Fitting a minibinder to a DUF3224 protein

A protein surface built from strands offers a binder an awkward mix of chemistry. Aromatic and aliphatic side chains need shielding from water, while the charged groups and exposed backbone beside them need polar partners. That is the problem posed by this target, a DUF3224 domain-containing protein from a Rhodothermales bacterium.

Target sequence: MSIRALCPFDITEWNETPYGESEGGPRLARTVVRKLFRGDLDGESSAEVLMCQADADNLSAGAGYVASEQVEGSLHGRRGSFVMQHGALAGPSMEPTTFGQIVPGSGTRELQGISGTVEIERTPDGAHILTLDYSLE

Starting binder, 76 residues: SEEEEEEEEIIESEYFQSFLREMKEDYPEEFEEFGEEAFQILIEQFKAYGNLSGGDLWPVAYSIVSRAIKKLRERQ

Modelled complex:
């Protein structure tokens, strides 16, 4: 049995640093993203994001990211922190694929034992929403 | 034309309008100074990929578009 949390958020920092750039090769970047959550989660996070764009100016050539993100705050009234890891991948003529999970064992304080799945979306009107389906064991 | 109809559908979509608002908030000077060119950059990205949002790849799409818009300032 899992508990669902709906956590709208704003991005409060985007610090992107390219690395491994070569002419004719993919663009690689490390990005620190900070978020401020509201709703079922009252808190903030810092994500370390690794991005790859097969063509620096053309998303259709292939792209992906992986993120490791530490969340700190109050989830349904329980204070603590946890780490979630998530990402997406897309290429020419393919549907995007995604993954997202809370890292087992990463929960602290009142969130010790948290596990579950993570989904991040951007709605048509531009809202960013984190959805957690989690358990405390 | 089909191209003009496609551009009109893109421009009218909620995804495009919300992305445009976000880019204007993040790059107000670029849009004030280079508005038509910045607008065309957004349209071309949406034409190439349909809907750039979908949540799944927003971070990568944002990275591409924001970098293109910043380059407008570097043209001197």
């Amino acid at each position: 049995m899992s508990i669902r949390a709906l956590c709208p958020f704003d991005i409060t920092e985007w610090n992107e640093t390219p690395y491994g750039e070569s002419e004719g090769g993919p663009r690689l970047a490390r990005t620190v993203v900070r978020k401020l959550f509201r709703g079922d989660l009252d808190g903030e996070s810092s994500a370390e994001v690794l991005m790859c764009q097969a063509d620096a100016d053309n998303l259709s050539a292939g792209a992906g990211y992986v993120a490791s993100e530490q969340v700190e705050g109050s989830l349904h009234g329980r204070r603590g922190s946890f780490v979630m890891q998530h990402g997406a991948l897309a290429g020419p003529s393919m549907e995007p694929t995604t993954f997202g999970q809370i890292v087992p064992g990463s929960g602290t304080r009142e969130l010790q034992g948290i596990s579950g799945t993570v989904e991040i979306e951007r709605t048509p009107d531009g809202a960013h929403i984190l959805t957690l389906d989690y358990s405390l064991e | 034309s089909e191209e003009e109809e496609e551009e009109e559908e893109i421009i009218e979509s909620e995804y495009f309008q919300s992305f445009l608002r976000e880019m204007k908030e993040d790059y107000p000077e670029e849009f004030e100074e280079f508005g038509e060119e910045a607008f065309q950059i957004l349209i071309e990205q949406f034409k190439a990929y349909g809907n750039l949002s979908g949540g799944d790849l927003w971070p990568v799409a944002y990275s591409i578009v924001s970098r293109a818009i910043k380059k407008l300032r570097e043209r001197q």

Helix 4 of the binder lies across the target's Trp14 and Tyr65, helix 3 meets the loop around target Leu59, and helix 2 sits by target Arg122 and Pro124. Every structure and outcome here is a computational model's view of the interface, and none is a laboratory measurement. Each variant mutates the best binder so far, called the parent, and is compared with it.

1. Y15L and D56N change binder Tyr15, which rests on target Thr123 and Pro124, and Asp56, which grazes target Tyr65 and Thr98. Against the target, this variant is predicted to perform worse than the parent. It finds no reliable pose, so neither mutation can be blamed, though losing the aromatic ring may matter.

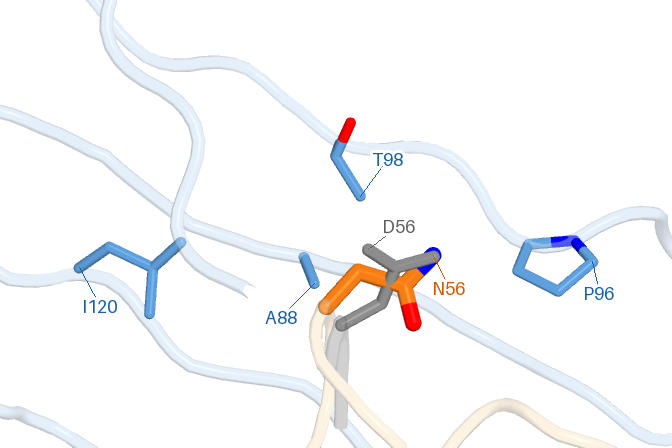
D56N near target Ala88, Thr98 and Ile120, with the old side chain gray, the new one orange and target residues blue. Here and below, any dashes link polar atoms that lie close in one sampled model; a bond that most other predictions lack is treated as absent in the text.

2. R21V and V60W replace binder Arg21, which skims target Asp125, and Val60, which sits against target Ala63, Gly64 and Tyr65. The pair weakens the modelled interaction. No dependable pose emerges, perhaps because tryptophan is too bulky for the place valine occupies.

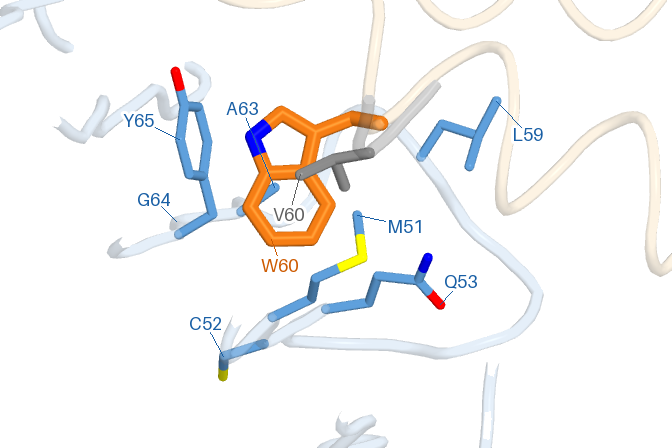
V60W beside target Ala63, Gly64 and Tyr65.

3. P59Y and Y62K alter binder Pro59, which contacts target Trp14 and Tyr65, and Tyr62, which also leans on Trp14. The variant is expected to bind better, and becomes the parent. In a shifted pose, Tyr59 keeps proline's partners, reaches target Ile11, Val33 and Val49, and hydrogen-bonds to target Lys35. Lys62 has no lasting contact. Tyrosine's nonpolar ring and polar tip plausibly suit this mixed patch, although the mutations are not tested separately.

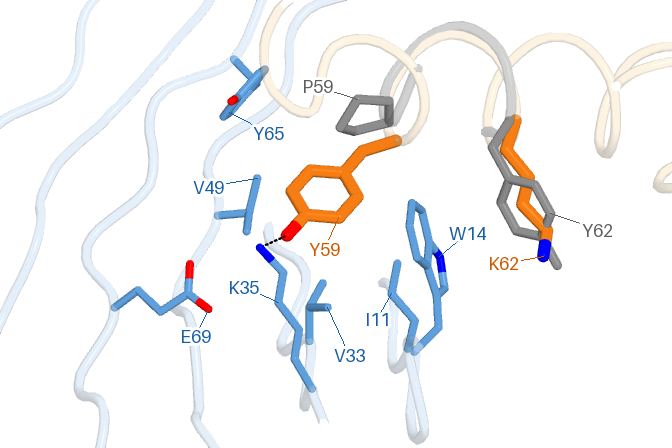
P59Y and Y62K with target Ile11, Trp14, Lys35 and Tyr65.

4. E22P, G55N and R67Q replace binder Glu22, salt-bridged to target Arg122; Gly55, backbone-bonded to target Ile120; and Arg67, which lies against target Arg27 and hydrogen-bonds to target Gln53. The predicted verdict is severe impairment. The model cannot place the binder with confidence. Proline may disrupt helix 2, and asparagine may crowd the backbone pairing.

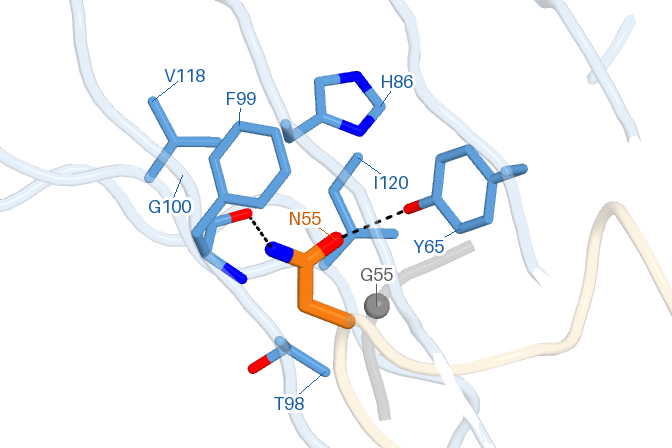
G55N among target Tyr65, Thr98 and Ile120.

5. I41L and G55E change binder Ile41, which touches target Leu59, and Gly55, the backbone partner of target Ile120. This variant performs worse than the parent in the prediction. Leu41 only brushes Leu59, and Glu55 sits loosely by target Pro96 and Ile120 without the hydrogen bond. A side chain at 55 may keep the backbones apart.

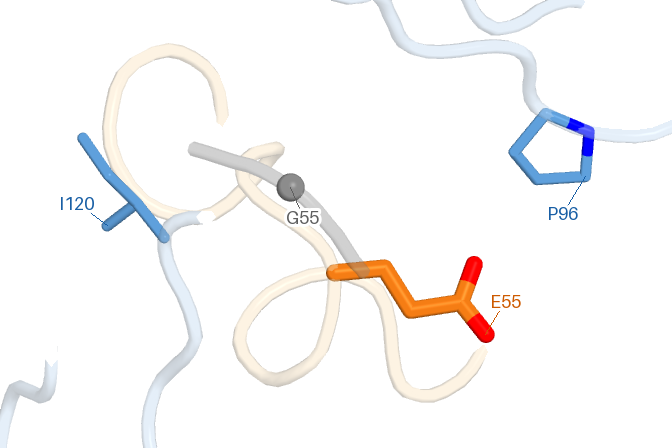
G55E near target Pro96 and Ile120, with the old binder overlaid on the new pose.

6. E22Q and L57I alter binder Glu22, the salt-bridge partner of target Arg122, and Leu57, which covers target Ala88, Ala90 and Pro96. Together they leave the predicted interaction about the same, and the parent stays. Gln22 has no regular partner, while Ile57 trades Pro96 for target Gly64. The salt bridge seems dispensable, unless the two changes offset each other.

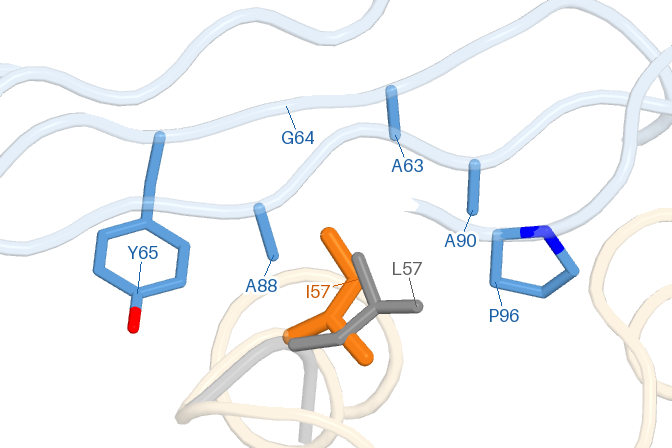
L57I with target Gly64, Ala88, Ala90 and Pro96.

7. A48M and G55W enlarge binder Ala48, which meets target Ser60, and Gly55, bonded to the backbone of target Ile120. The variant is computed to bind far worse. Met48 adds target Gly91 and Pro92, and Trp55 lies on target Pro96 and Thr98. However, the Ile120 bond passes to binder Asp56, and binder Tyr15 and Tyr49 lose hydrogen bonds. The added bulk apparently costs more in fit than it gains in burial.

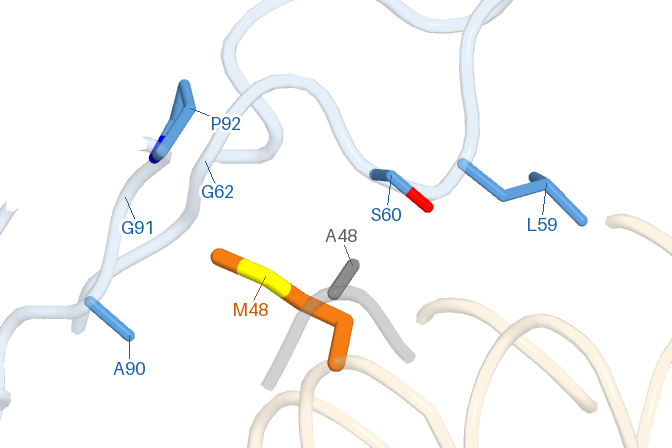
A48M by target Ser60, Gly91 and Pro92.

8. I41T, E44R and A48Q rework helix 3, where binder Ile41 contacts target Leu59, Ala48 contacts target Ser60, and Glu44 grazes both. With these mutations, the forecast for binding is heavy impairment. Gln48 hydrogen-bonds to Ser60, but Thr41 and Arg44 engage nothing consistently, and binder Tyr49 lets go of target Ala61. The new polar contacts may not repay the disturbed fit along this loop.

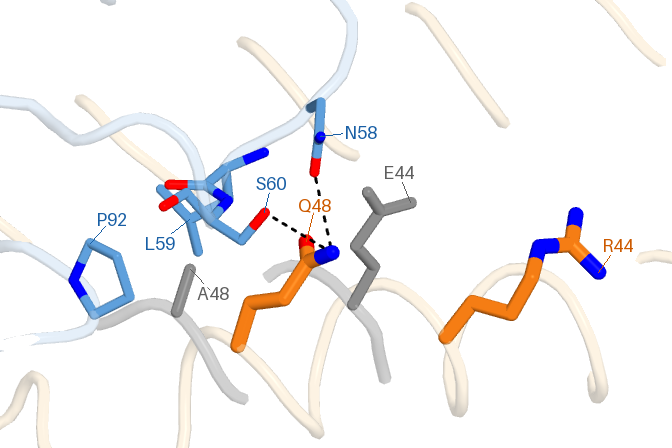
A48Q and E44R facing target Leu59, Ser60 and Pro92.

9. R21K, S53E and W58D replace binder Arg21, lightly touching target Asp125; Ser53, backbone-paired with target Arg122; and Trp58, nestled against target Ile11, Arg122 and His128. Against the target, the variant is predicted to perform far worse than the parent. Asp58 forms a salt bridge with Arg122, while Lys21 and Glu53 hold no stable contacts. A charge pair is probably poor compensation for an aromatic ring and a backbone bond.

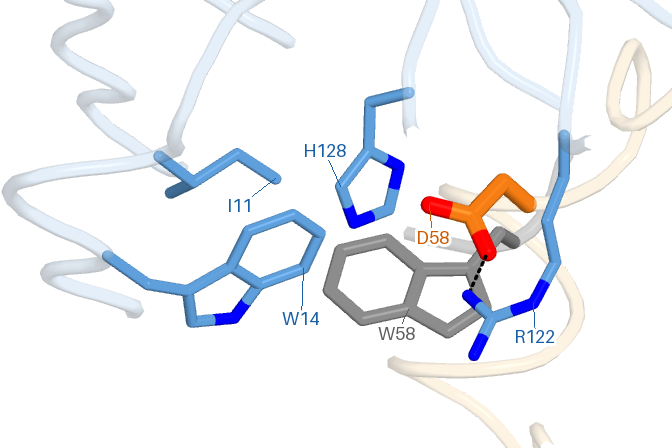
W58D with target Ile11, Arg122 and His128.

10. V60L and R67H change binder Val60, now touching target Tyr65, and Arg67, which bonds to target Gln53 but lies near the like charge of target Arg27. The pair strengthens the modelled interaction, and both mutations are carried forward. Leu60 spreads over target Ala63, Gly64 and Tyr65, and the largely neutral His67 stays against Arg27. Fuller packing, reduced repulsion or both could explain the gain.

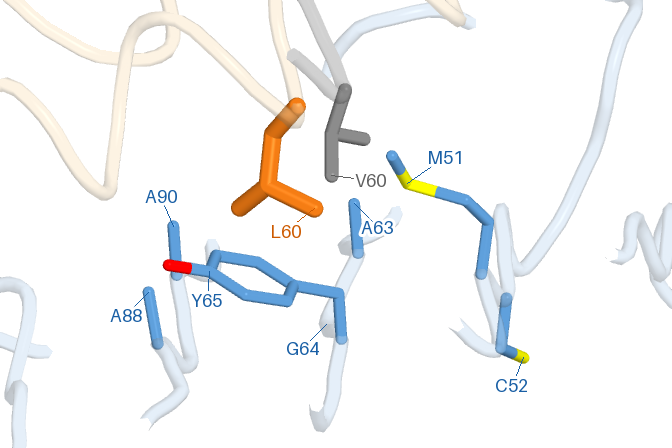
V60L over target Ala63, Gly64 and Tyr65.

11. S18R and D56Y replace binder Ser18, hydrogen-bonded to target Arg122 and the Pro124 backbone, and Asp56, hydrogen-bonded to target Tyr65. The variant is expected to bind far worse. Tyr56 reaches many target residues, including His86, Phe99 and Ile120, but loses the Tyr65 bond. Arg18 gives up serine's bonds and brings positive charge close to Arg122. These polar penalties likely outweigh the extra packing.

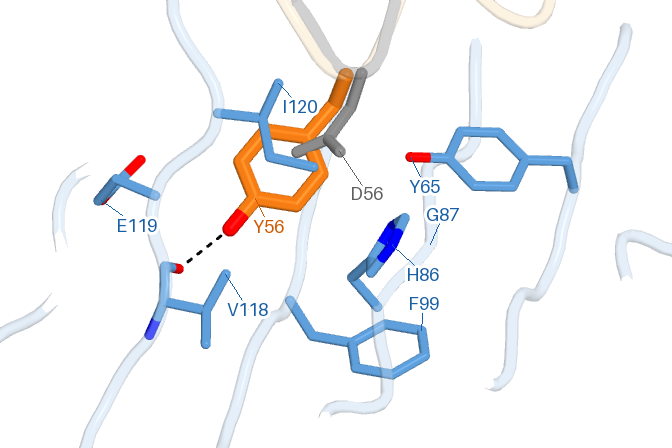
D56Y among target Tyr65, His86, Phe99 and Ile120.

12. F19N and S63N alter binder Phe19, at the edge of target Arg122, and Ser63, which hydrogen-bonds to target Glu16 and Arg27. The computed verdict is a large impairment. Asn19 bonds to Arg122, but binder residues 15, 18 and 53 lose their bonds to it. Asn63 keeps Arg27 and drops Glu16, suggesting that serine's compact hydroxyl fits better between these charges.

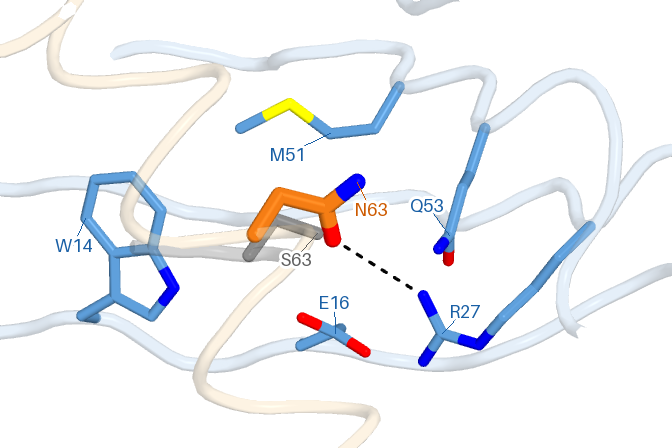
S63N beside target Glu16, Arg27 and Met51.

13. F19L and Q45M change binder Phe19 and Gln45, which only brush target Arg122 and Leu59, respectively. This variant is predicted to perform worse than the parent. The new residues make the same faint contacts, so the interface offers no explanation. An effect on the binder's own packing is possible.

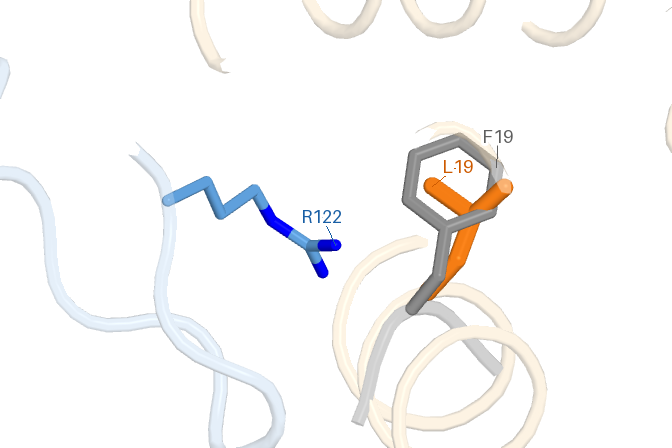
F19L near target Arg122.

14. E14W, G55Y and H67Q replace binder Glu14, against target Pro124; Gly55, paired with target Ile120; and His67, against target Arg27. The trio greatly weakens the predicted interaction. Trp14 of the binder keeps Pro124, and Gln67 hydrogen-bonds to Arg27. Tyr55 meets target Glu121 but lacks the backbone bond, and binder Tyr15 loses its hold on target residues 122 to 124. Bulk at 55 is again a plausible cause.

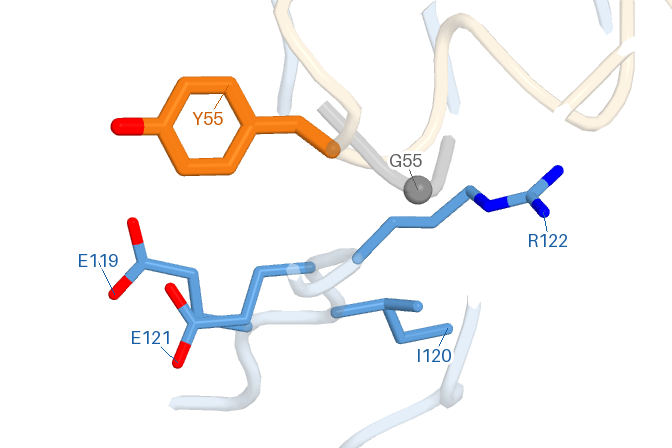
G55Y alongside target Ile120, Glu121 and Arg122.

15. S53K, D56N and W58Y alter binder Ser53, backbone-paired with target Arg122; Asp56, bonded to target Tyr65; and Trp58, touching target Ile11, Trp14, Arg122 and His128. The variant is modelled to bind better, and becomes the parent. Lys53 keeps the backbone pairing and adds contact with target Glu121. Asn56 retains Tyr65 and gains a bond to the target's Gly87 backbone, plausibly because an amide can donate where a carboxylate cannot. Tyr58 keeps all of tryptophan's partners except Trp14. The credit cannot be divided, but D56N also appears in variant 1, so its company or background evidently matters.

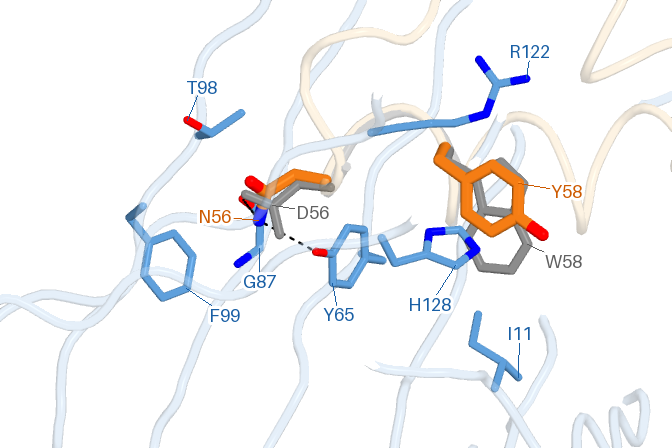
D56N and W58Y with target Ile11, Tyr65, Gly87, Arg122 and His128.

16. S18L, F19Y and Y49H replace binder Ser18, bonded to target Arg122 and Pro124; Phe19, skimming Arg122; and Tyr49, bonded to the target backbone at Leu59 and Gly62. The expected result is severely impaired binding. Leu18 touches Arg122 without hydrogen bonding, Tyr19 has no persistent contact, and His49 keeps only the Leu59 bond. Binder Lys53 and Asn56 also lose bonds to the target backbone, so a loosened polar network is the likely cause.

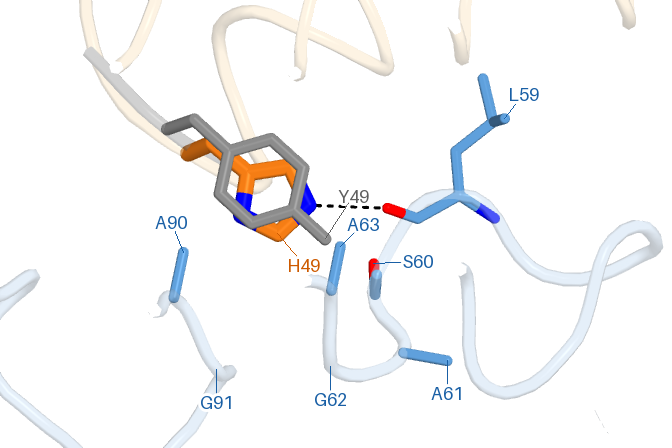
Y49H at the target loop containing Leu59, Ser60 and Gly62.

17. F19Y and R75W change binder Phe19, marginally touching target Arg122, and Arg75, which has no regular target partner. The variant performs worse than the parent in the model. Tyr19 settles against Arg122 and Trp75 remains unengaged, while binder Tyr49 loses its packing with target Leu59 and its bond to target Gly62. That loss may matter, but the contacts do not show how either mutation causes it.

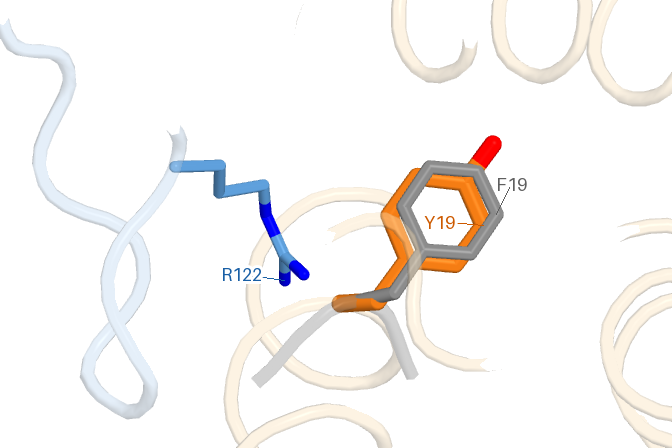
F19Y next to target Arg122.

18. G55N, L57I and L60F replace binder Gly55, bonded to target Ile120; Leu57, on target Pro96; and Leu60, over target Ala63, Gly64 and Tyr65. Together they weaken the computed interaction. Asn55 touches target Thr98 but forfeits the backbone bond, Ile57 keeps Pro96, and Phe60 exchanges Tyr65 for target Ala88 and Ala90. Since L57I is tolerated in variant 6, the other two mutations are likelier causes.

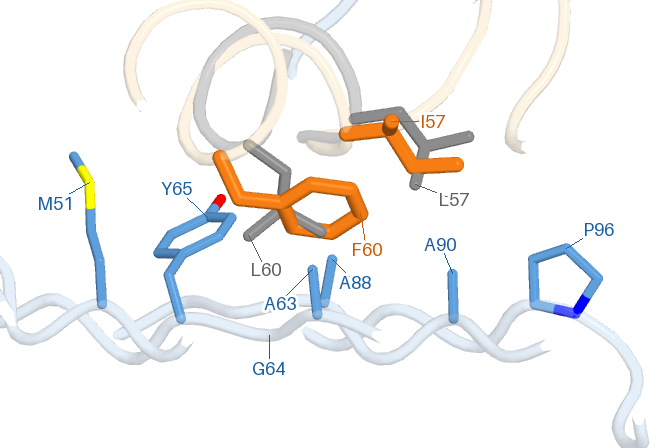
L60F and L57I with target Tyr65, Ala88, Ala90 and Pro96.

The best design overall is variant 15, which carries S53K, D56N, W58Y, P59Y, V60L, Y62K and R67H. It is predicted to bind far better than the starting binder, with a confidently modelled interface.

Final binder: SEEEEEEEEIIESEYFQSFLREMKEDYPEEFEEFGEEAFQILIEQFKAYGNLKGGNLYYLAKSIVSHAIKKLRERQ

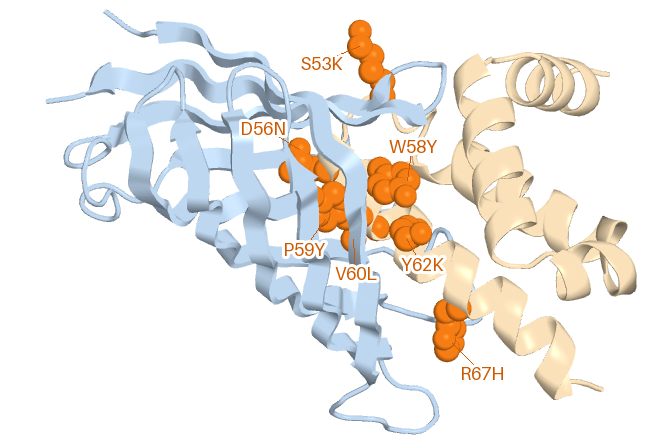
The final complex, with the target pale blue, the binder pale orange and side chains that differ from the start as orange spheres.

What does this target want? The mutations come in groups, so single-position preferences are inferences, but the predictions favor a closely fitted helix 4. That means an aromatic ring at binder position 58 against target Ile11, Arg122 and His128, tyrosine at 59 between target Trp14, Tyr65 and Lys35, and leucine rather than a ring at 60. Near target Arg27, they favor a small hydroxyl at 63 and histidine at 67.

They also favor hydrogen bonds to the target's backbone: Gly55 to target Ile120, Lys53 to target Arg122, Asn56 to target Gly87, Tyr49 to target Leu59 and Gly62, and Ser18 to target Pro124, with binder Tyr15 resting alongside. The changes to avoid are any side chain at 55, added bulk at 18 or 48, replacement of Phe19, and trading the ring at 58 for a charge. In these predictions, extra contacts seldom pay when they displace the existing hydrogen bonds.